# Substitutions in a nanobody against a phospholipid transport protein

The target was the phospholipid transport system transporter-binding protein from Nitrosomonadaceae: MTEDAAKLVLREGGELSVEGSITINNVVAMVGQGIALFDCDDMVIDLTRVTEVDSSAVSMLLEWQREAGRRNCPVRFANIPLNLRSLVQLYGLSELMHVV

The starting binder was a nanobody (VHH) of 126 residues: EVQLVESGGGLVQPGGSLRLSCAASGFTLRKYWTSWVRQAPGKGLEWIGRISNQGSTDYNPSLKSLVTISRDNSKNTLYLQMNSLRAEDTATYYCARATFVLDVDSGEEILYFDYWGQGTTVTVSS

A model of the two together, with the target as the first chain:
């Protein structure tokens, strides 16, 4: 049991919760694992419980947005942590994110 | 109100087949991971298998050749097809809704069952 164990949790109503760290060490696996949980209705990805990010987390959000677009299945991000939001702004990508 | 209602149990002969149903109400079945679980008389719970929100299935390896889980989204109903039944398959069969948790590092899937049906009883005897 560690404080930063990364988890994907499919919560009531089909909301996907990302918990723990999103870093270069796990982001490739997390991208694919999240896509396997996508639902075409009203997928909201909740980032409230993300505890650590590096710049690779931006690529995860973008890849999830891209895959959602390919499926015509909108995905929205909720509660993006401030440090991740800052990275999105640093890379000039704010207009590409669908935030709730 | 969330409800799960199993049906289709009964007496069946060894070697026979049976399809159980689980009608869900109060939630949209396809948005959840759901499982079939059984309990033989005097025994603990035995996990049979689960179907993911996207429709992929996974089964207890000891039962995989005998069972098939399916779902009809238009009827909000989960099914368990059982074949080549044996006396040891005598049990009460439950469907259950789960909160799904994936540990990213290990790939471990964890199901927390939050709502259960009342069960339907299958008796296999000659």

The site combined a target strand running from K7 to E12, a helical surface that included M30, Q33, A36 and L37, and a loop bearing the acidic residues D39 and D41. The nanobody's third binding loop, CDR3, lay along the strand, where binder F100, L102 and V104 made backbone hydrogen bonds with target L10, L8 and A6, respectively. CDR1 reached the acidic loop, and CDR2 met the end of the helix. Residues are numbered sequentially along each chain, without an antibody numbering scheme.

All structures and binding effects described here were computed, and none was measured. Each trial made one substitution in the working design, the best variant up to that point, and was compared with it.

## Trial 1: L102H

L102H, in CDR3, was predicted to be severely damaging. The leucine had paired its backbone with target L8 and packed against L8 and Q33. With histidine, the complex could not be modelled reliably, so the new contacts were unknown. A polar ring plausibly suited this partly hydrophobic surface poorly. Leucine was retained.

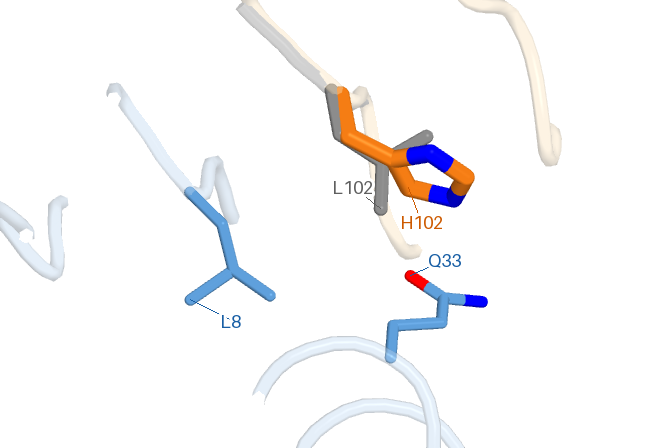
L102H is shown beside target L8 and Q33, with the old side chain in gray, the new one in orange and target residues in blue. These views use one predicted model apiece and draw its polar contacts as dashes; a bond that most other predictions lack is treated as absent in the text.

## Trial 2: V101G

The neighbouring substitution V101G came out far behind in the prediction and was discarded. Valine had rested against K7 and V9 of the target strand, whereas the glycine variant gave no dependable binding arrangement. Glycine removes the side chain and frees the backbone, so it may have cost both packing and the extended shape needed for strand pairing.

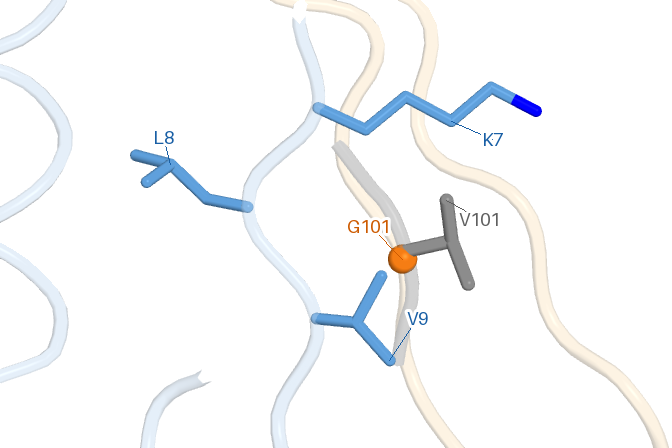
V101G is shown with target K7, L8 and V9.

## Trial 3: K31H

In CDR1, K31H was predicted to diminish binding greatly. Lysine had formed salt bridges with target D39 and D41 and packed against D41. The variant's placement was uncertain, but histidine is shorter and mostly uncharged at neutral pH, which probably made it a poorer partner for the acidic loop. Lysine stayed.

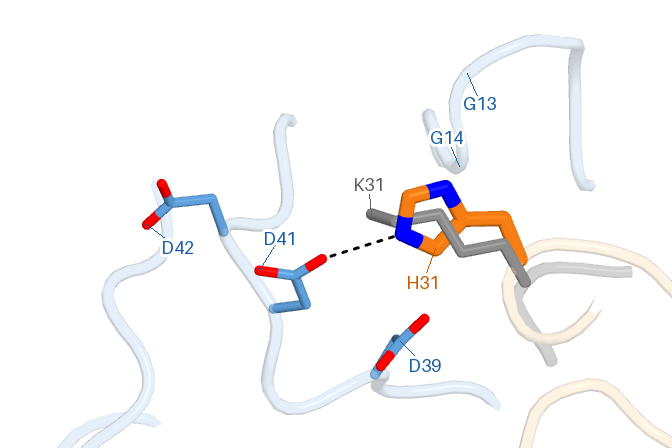
K31H is shown with target G13, G14, D39, D41 and D42.

## Trial 4: N53S

N53S, in CDR2, was predicted to be deleterious and was set aside. Asparagine had touched target L10 and hydrogen-bonded to the backbone of L37. No trustworthy model of the serine complex emerged. Serine can also donate a hydrogen bond, but it may have been too short to reach the same partners.

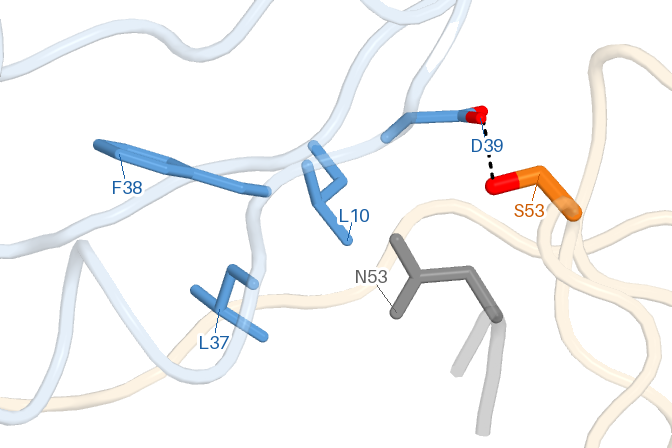
N53S is shown with target L10, L37, F38 and D39.

## Trial 5: R30Y

The CDR1 substitution R30Y came out behind in the prediction. Arginine had made salt bridges with target D39 and D41, which a neutral tyrosine cannot form. Lost charge attraction was a likely cause, although the variant could not be positioned well enough to check. The working design kept arginine.

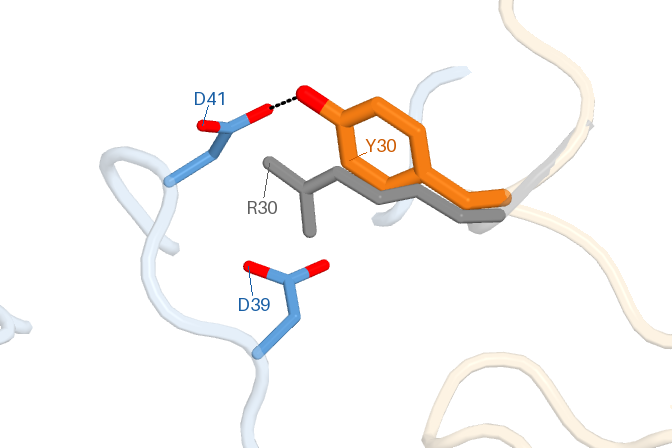
R30Y is shown with target D39 and D41.

## Trial 6: Y32D

Y32D, also in CDR1, was predicted to be damaging and was not adopted. Tyrosine had lain against target E12 and hydrogen-bonded to the backbone of G13. The aspartate's contacts could not be assigned with confidence, but it presumably gave up the ring's packing surface while bringing a negative charge near E12.

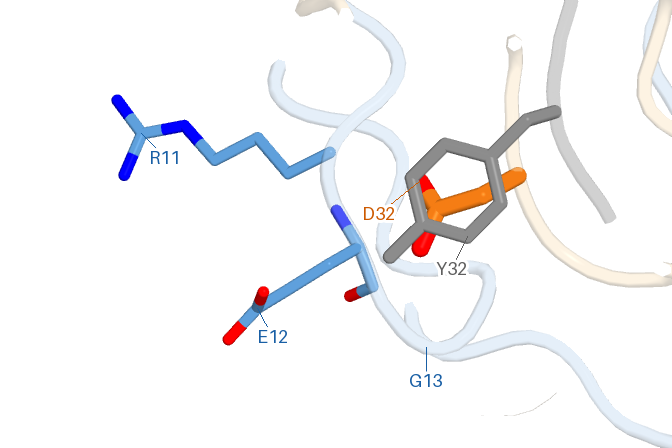
Y32D is shown with target R11, E12 and G13.

## Trial 7: Q54W

In CDR2, Q54W was predicted to diminish binding. Glutamine had packed against target A36 and hydrogen-bonded to the backbone of I35, A36 and F38, where the helix ends. The tryptophan variant yielded no reliable complex, perhaps because its broad, rigid side chain was hard to accommodate there. The starting sequence remained the working design.

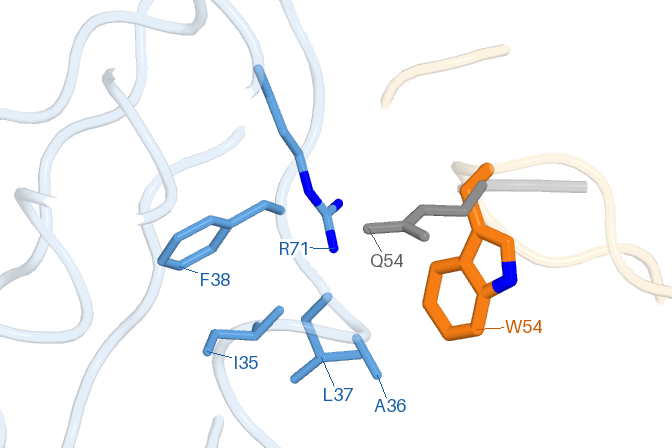
Q54W is shown with target I35, A36, L37, F38 and R71.

## Trial 8: T99I

T99I, in CDR3, was predicted to be advantageous and was carried forward. Threonine and isoleucine both merely grazed target V9 and L10, and binder K31 lost its salt bridge with target D41, so the contacts did not explain the gain. Isoleucine keeps threonine's β-branching, which favors an extended backbone, and its greater hydrophobicity may have suited the surroundings.

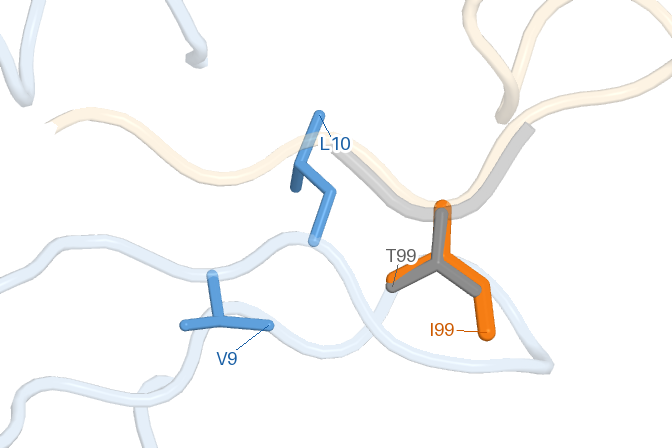
T99I is shown with target V9 and L10.

## Trial 9: L102I

L102I, in CDR3, came out behind the new working design in the prediction. The backbone hydrogen bond with target L8 and the contact with Q33 survived, but packing shifted from L8 to L37. Elsewhere, binder F100 lost its packing against target L10, while binder R30 gained contact with target D41. Branching closer to the backbone may have disturbed the fit of the loop, and leucine was kept.

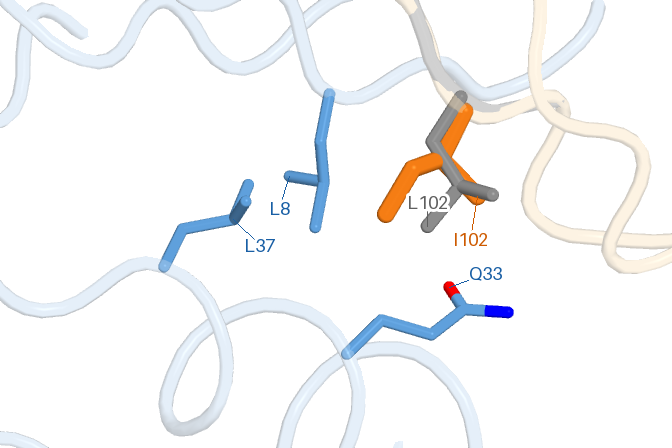
L102I is shown with target L8, Q33 and L37.

## Trial 10: F100M

The CDR3 substitution F100M was predicted to boost binding, and it joined T99I in the working design. Methionine preserved the backbone hydrogen bond with target L10 and the packing against L37, but lacked phenylalanine's packing against L10. No new contact accounted for the improvement. A flexible hydrophobic chain may simply have fitted between strand and helix more easily than a ring.

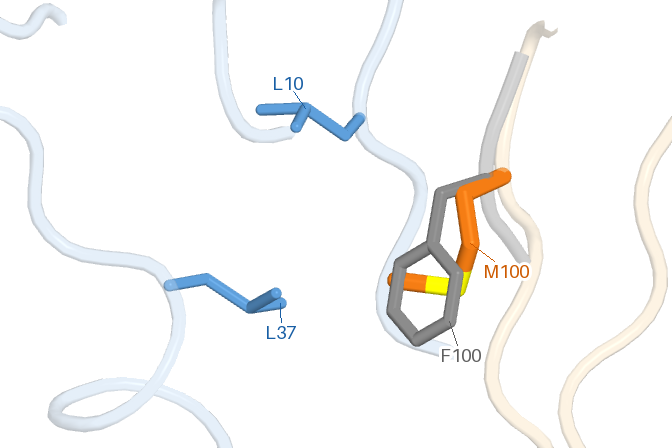
F100M is shown with target L10 and L37.

## Trial 11: D103E

D103E, in CDR3, was predicted to be neutral. Aspartate had formed a salt bridge with target K7, whereas the longer glutamate only brushed A6, K7 and Q33. Losing the bridge at no evident cost suggested that it contributed little, as is common when water competes for charged groups. The working design retained aspartate.

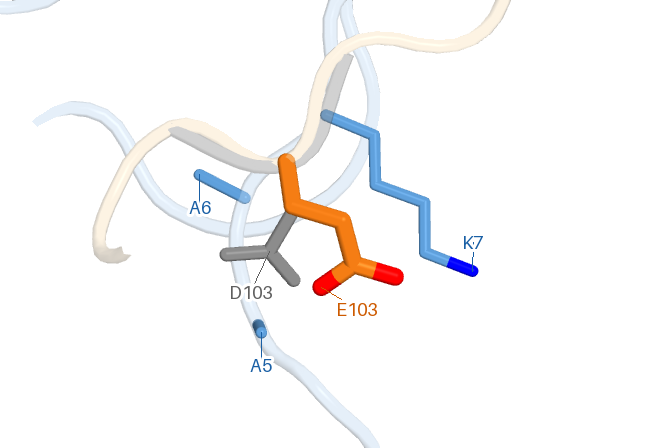
D103E is shown with target A5, A6 and K7.

## Trial 12: W33F

In CDR1, W33F came out ahead in the prediction and was adopted. Tryptophan had packed against target L37, and phenylalanine reached both L10 and L37. Binder Q54 also gained packing against target L37, as did binder M100 against target L10. The smaller ring apparently let all three binding loops settle more closely around these leucines.

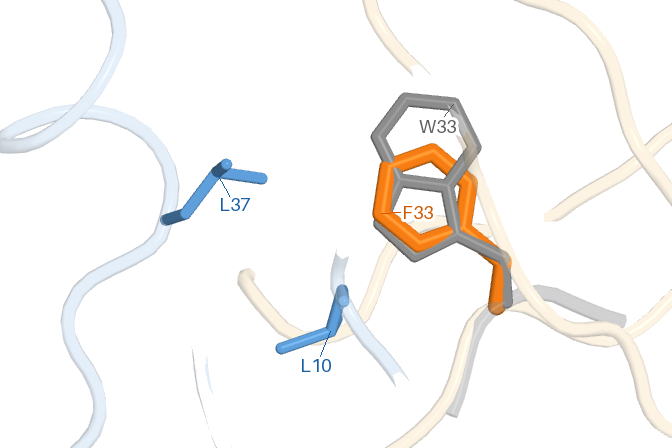
W33F is shown with target L10 and L37.

## Trial 13: N53W

N53W, in CDR2, was predicted to be deleterious. Tryptophan kept the contact with target L10 and reached G13 and D39, but gave up the hydrogen bond to the L37 backbone.

The effects spread to other binder residues. K31 gained contacts with target E12 and G13, while Y32 gained packing against target R11 and lost its hydrogen bond to G13. Binder F33 and Q54 lost their packing against target L37 and A36, respectively. The bulky ring seemed to draw the binder away from the helix. Together with the serine result, this suggested a need for a polar side chain of intermediate size, and asparagine stayed.

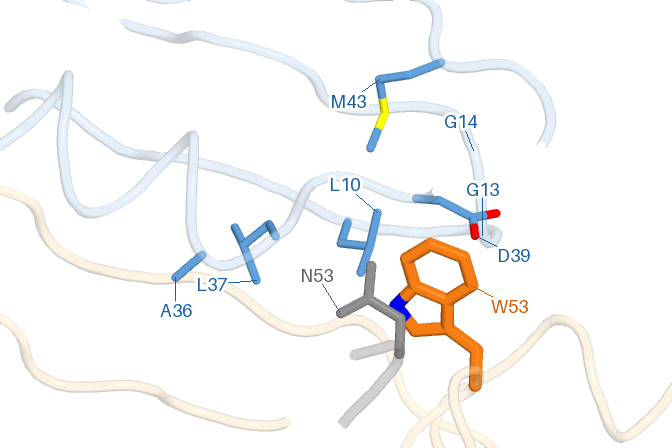
N53W is shown with target residues including L10, G13, L37 and D39.

## Trial 14: Q54Y

Q54Y, in CDR2, was predicted to be tolerated, with no clear gain. In the working design, glutamine packed against target A36, L37 and F38 and hydrogen-bonded to the F38 backbone. Tyrosine kept only the packing against A36 and L37. The hydrogen bond thus appeared dispensable, and tryptophan's earlier penalty may have reflected its shape, although that trial used a different background. Glutamine was retained.

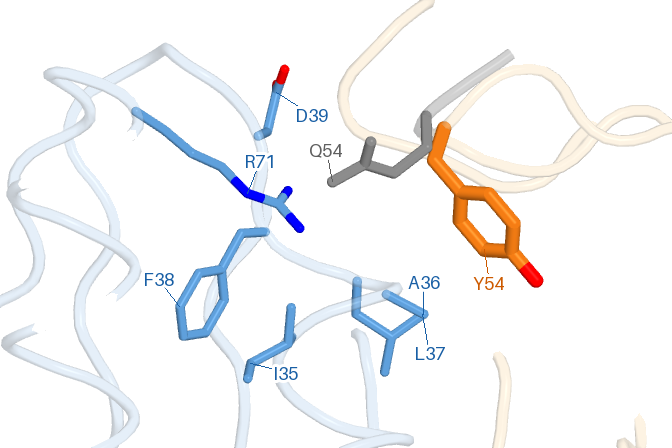
Q54Y is shown with target residues including A36, L37 and F38.

## Trial 15: R97Y

At the base of CDR3, R97Y was predicted to diminish binding sharply and was rejected. Arginine had formed a salt bridge with target E12 in the starting design, but by now made only marginal contact with it, as did tyrosine.

The larger changes lay elsewhere. Binder D114 now sat close to the like-charged target E12, and binder I99 lost the packing it had acquired against target R11. Salt bridges regained by binder R30 and K31 with target D39 did not compensate. Arginine may therefore have served to balance neighbouring negative charges, a role that requires little direct contact.

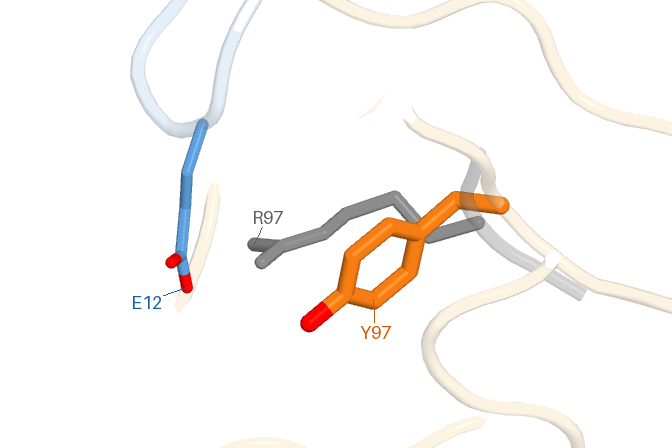
R97Y is shown with target E12.

## Trial 16: V104I

V104I, in CDR3, came out about level in the prediction. Isoleucine kept valine's backbone pairing with target A6 and its packing against A6, K7 and M30. It added packing against L8, A29 and Q33 but lost the hydrogen bond to Q33. Binder K31 gained a salt bridge with target D39, while binder Q54 and L102 lost packing against target A36 and L8, respectively. Gains and losses plausibly cancelled, and valine stayed.

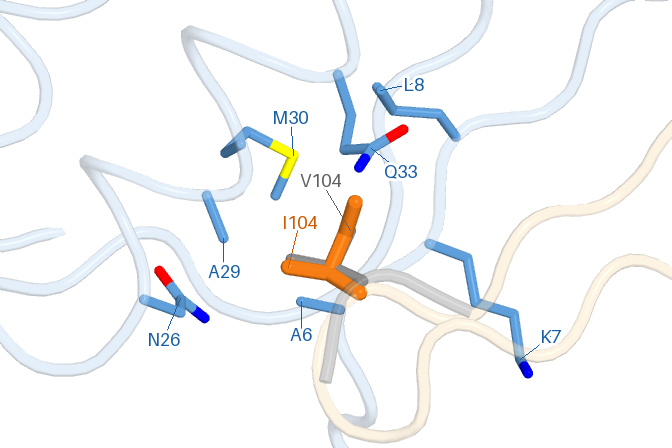
V104I is shown with target residues including A6, K7, L8, A29, M30 and Q33.

## Trial 17: L102M

The CDR3 substitution L102M was predicted to be neutral and was not carried forward. Methionine preserved the backbone hydrogen bond with target L8 and the contact with Q33, but lost the packing against L8. Isoleucine had lost that same packing and fared worse, so this contact alone could not explain the ranking. The position appeared to prefer a hydrophobic side chain without β-branching.

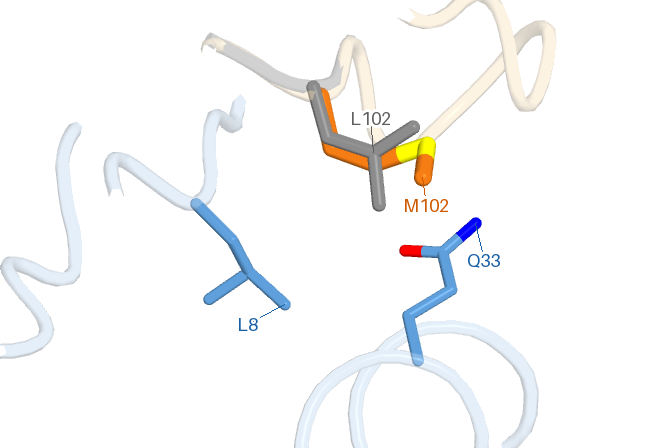
L102M is shown with target L8 and Q33.

## The final design

The best design combined W33F, T99I and F100M and came out far ahead of the start in the prediction: EVQLVESGGGLVQPGGSLRLSCAASGFTLRKYFTSWVRQAPGKGLEWIGRISNQGSTDYNPSLKSLVTISRDNSKNTLYLQMNSLRAEDTATYYCARAIMVLDVDSGEEILYFDYWGQGTTVTVSS

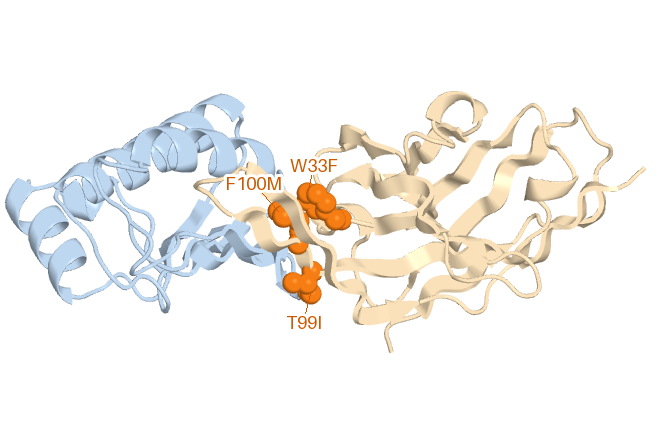
The whole final complex is shown with the target in pale blue, the binder in pale orange and the side chains changed by W33F, T99I and F100M as orange spheres.

## What this target wants from a binder

The predictions favored a CDR3 that paired with the target strand through the backbones of binder positions 100, 102 and 104, as it did in the confidently modelled final complex. Hydrophobic side chains suited this stretch: isoleucine at 99, methionine at 100, valine at 101, leucine or methionine at 102, and valine or isoleucine at 104. Position 103 accepted either acidic residue.

Around target L10 and L37, moderate size was favored, with phenylalanine ahead of tryptophan at binder position 33 and asparagine ahead of both serine and tryptophan at 53. Glutamine or tyrosine served at 54. Near the target's acidic residues, the predictions favored keeping binder R30 and K31 beside the loop bearing D39 and D41, and binder Y32 and R97 near target E12.

The heaviest predicted penalties, and so the choices most worth avoiding, were histidine at binder position 31 or 102, glycine at 101 and tyrosine at 97. Tyrosine at 30, aspartate at 32, serine at 53, tryptophan at 53 or 54, and isoleucine at 102 were also disfavored.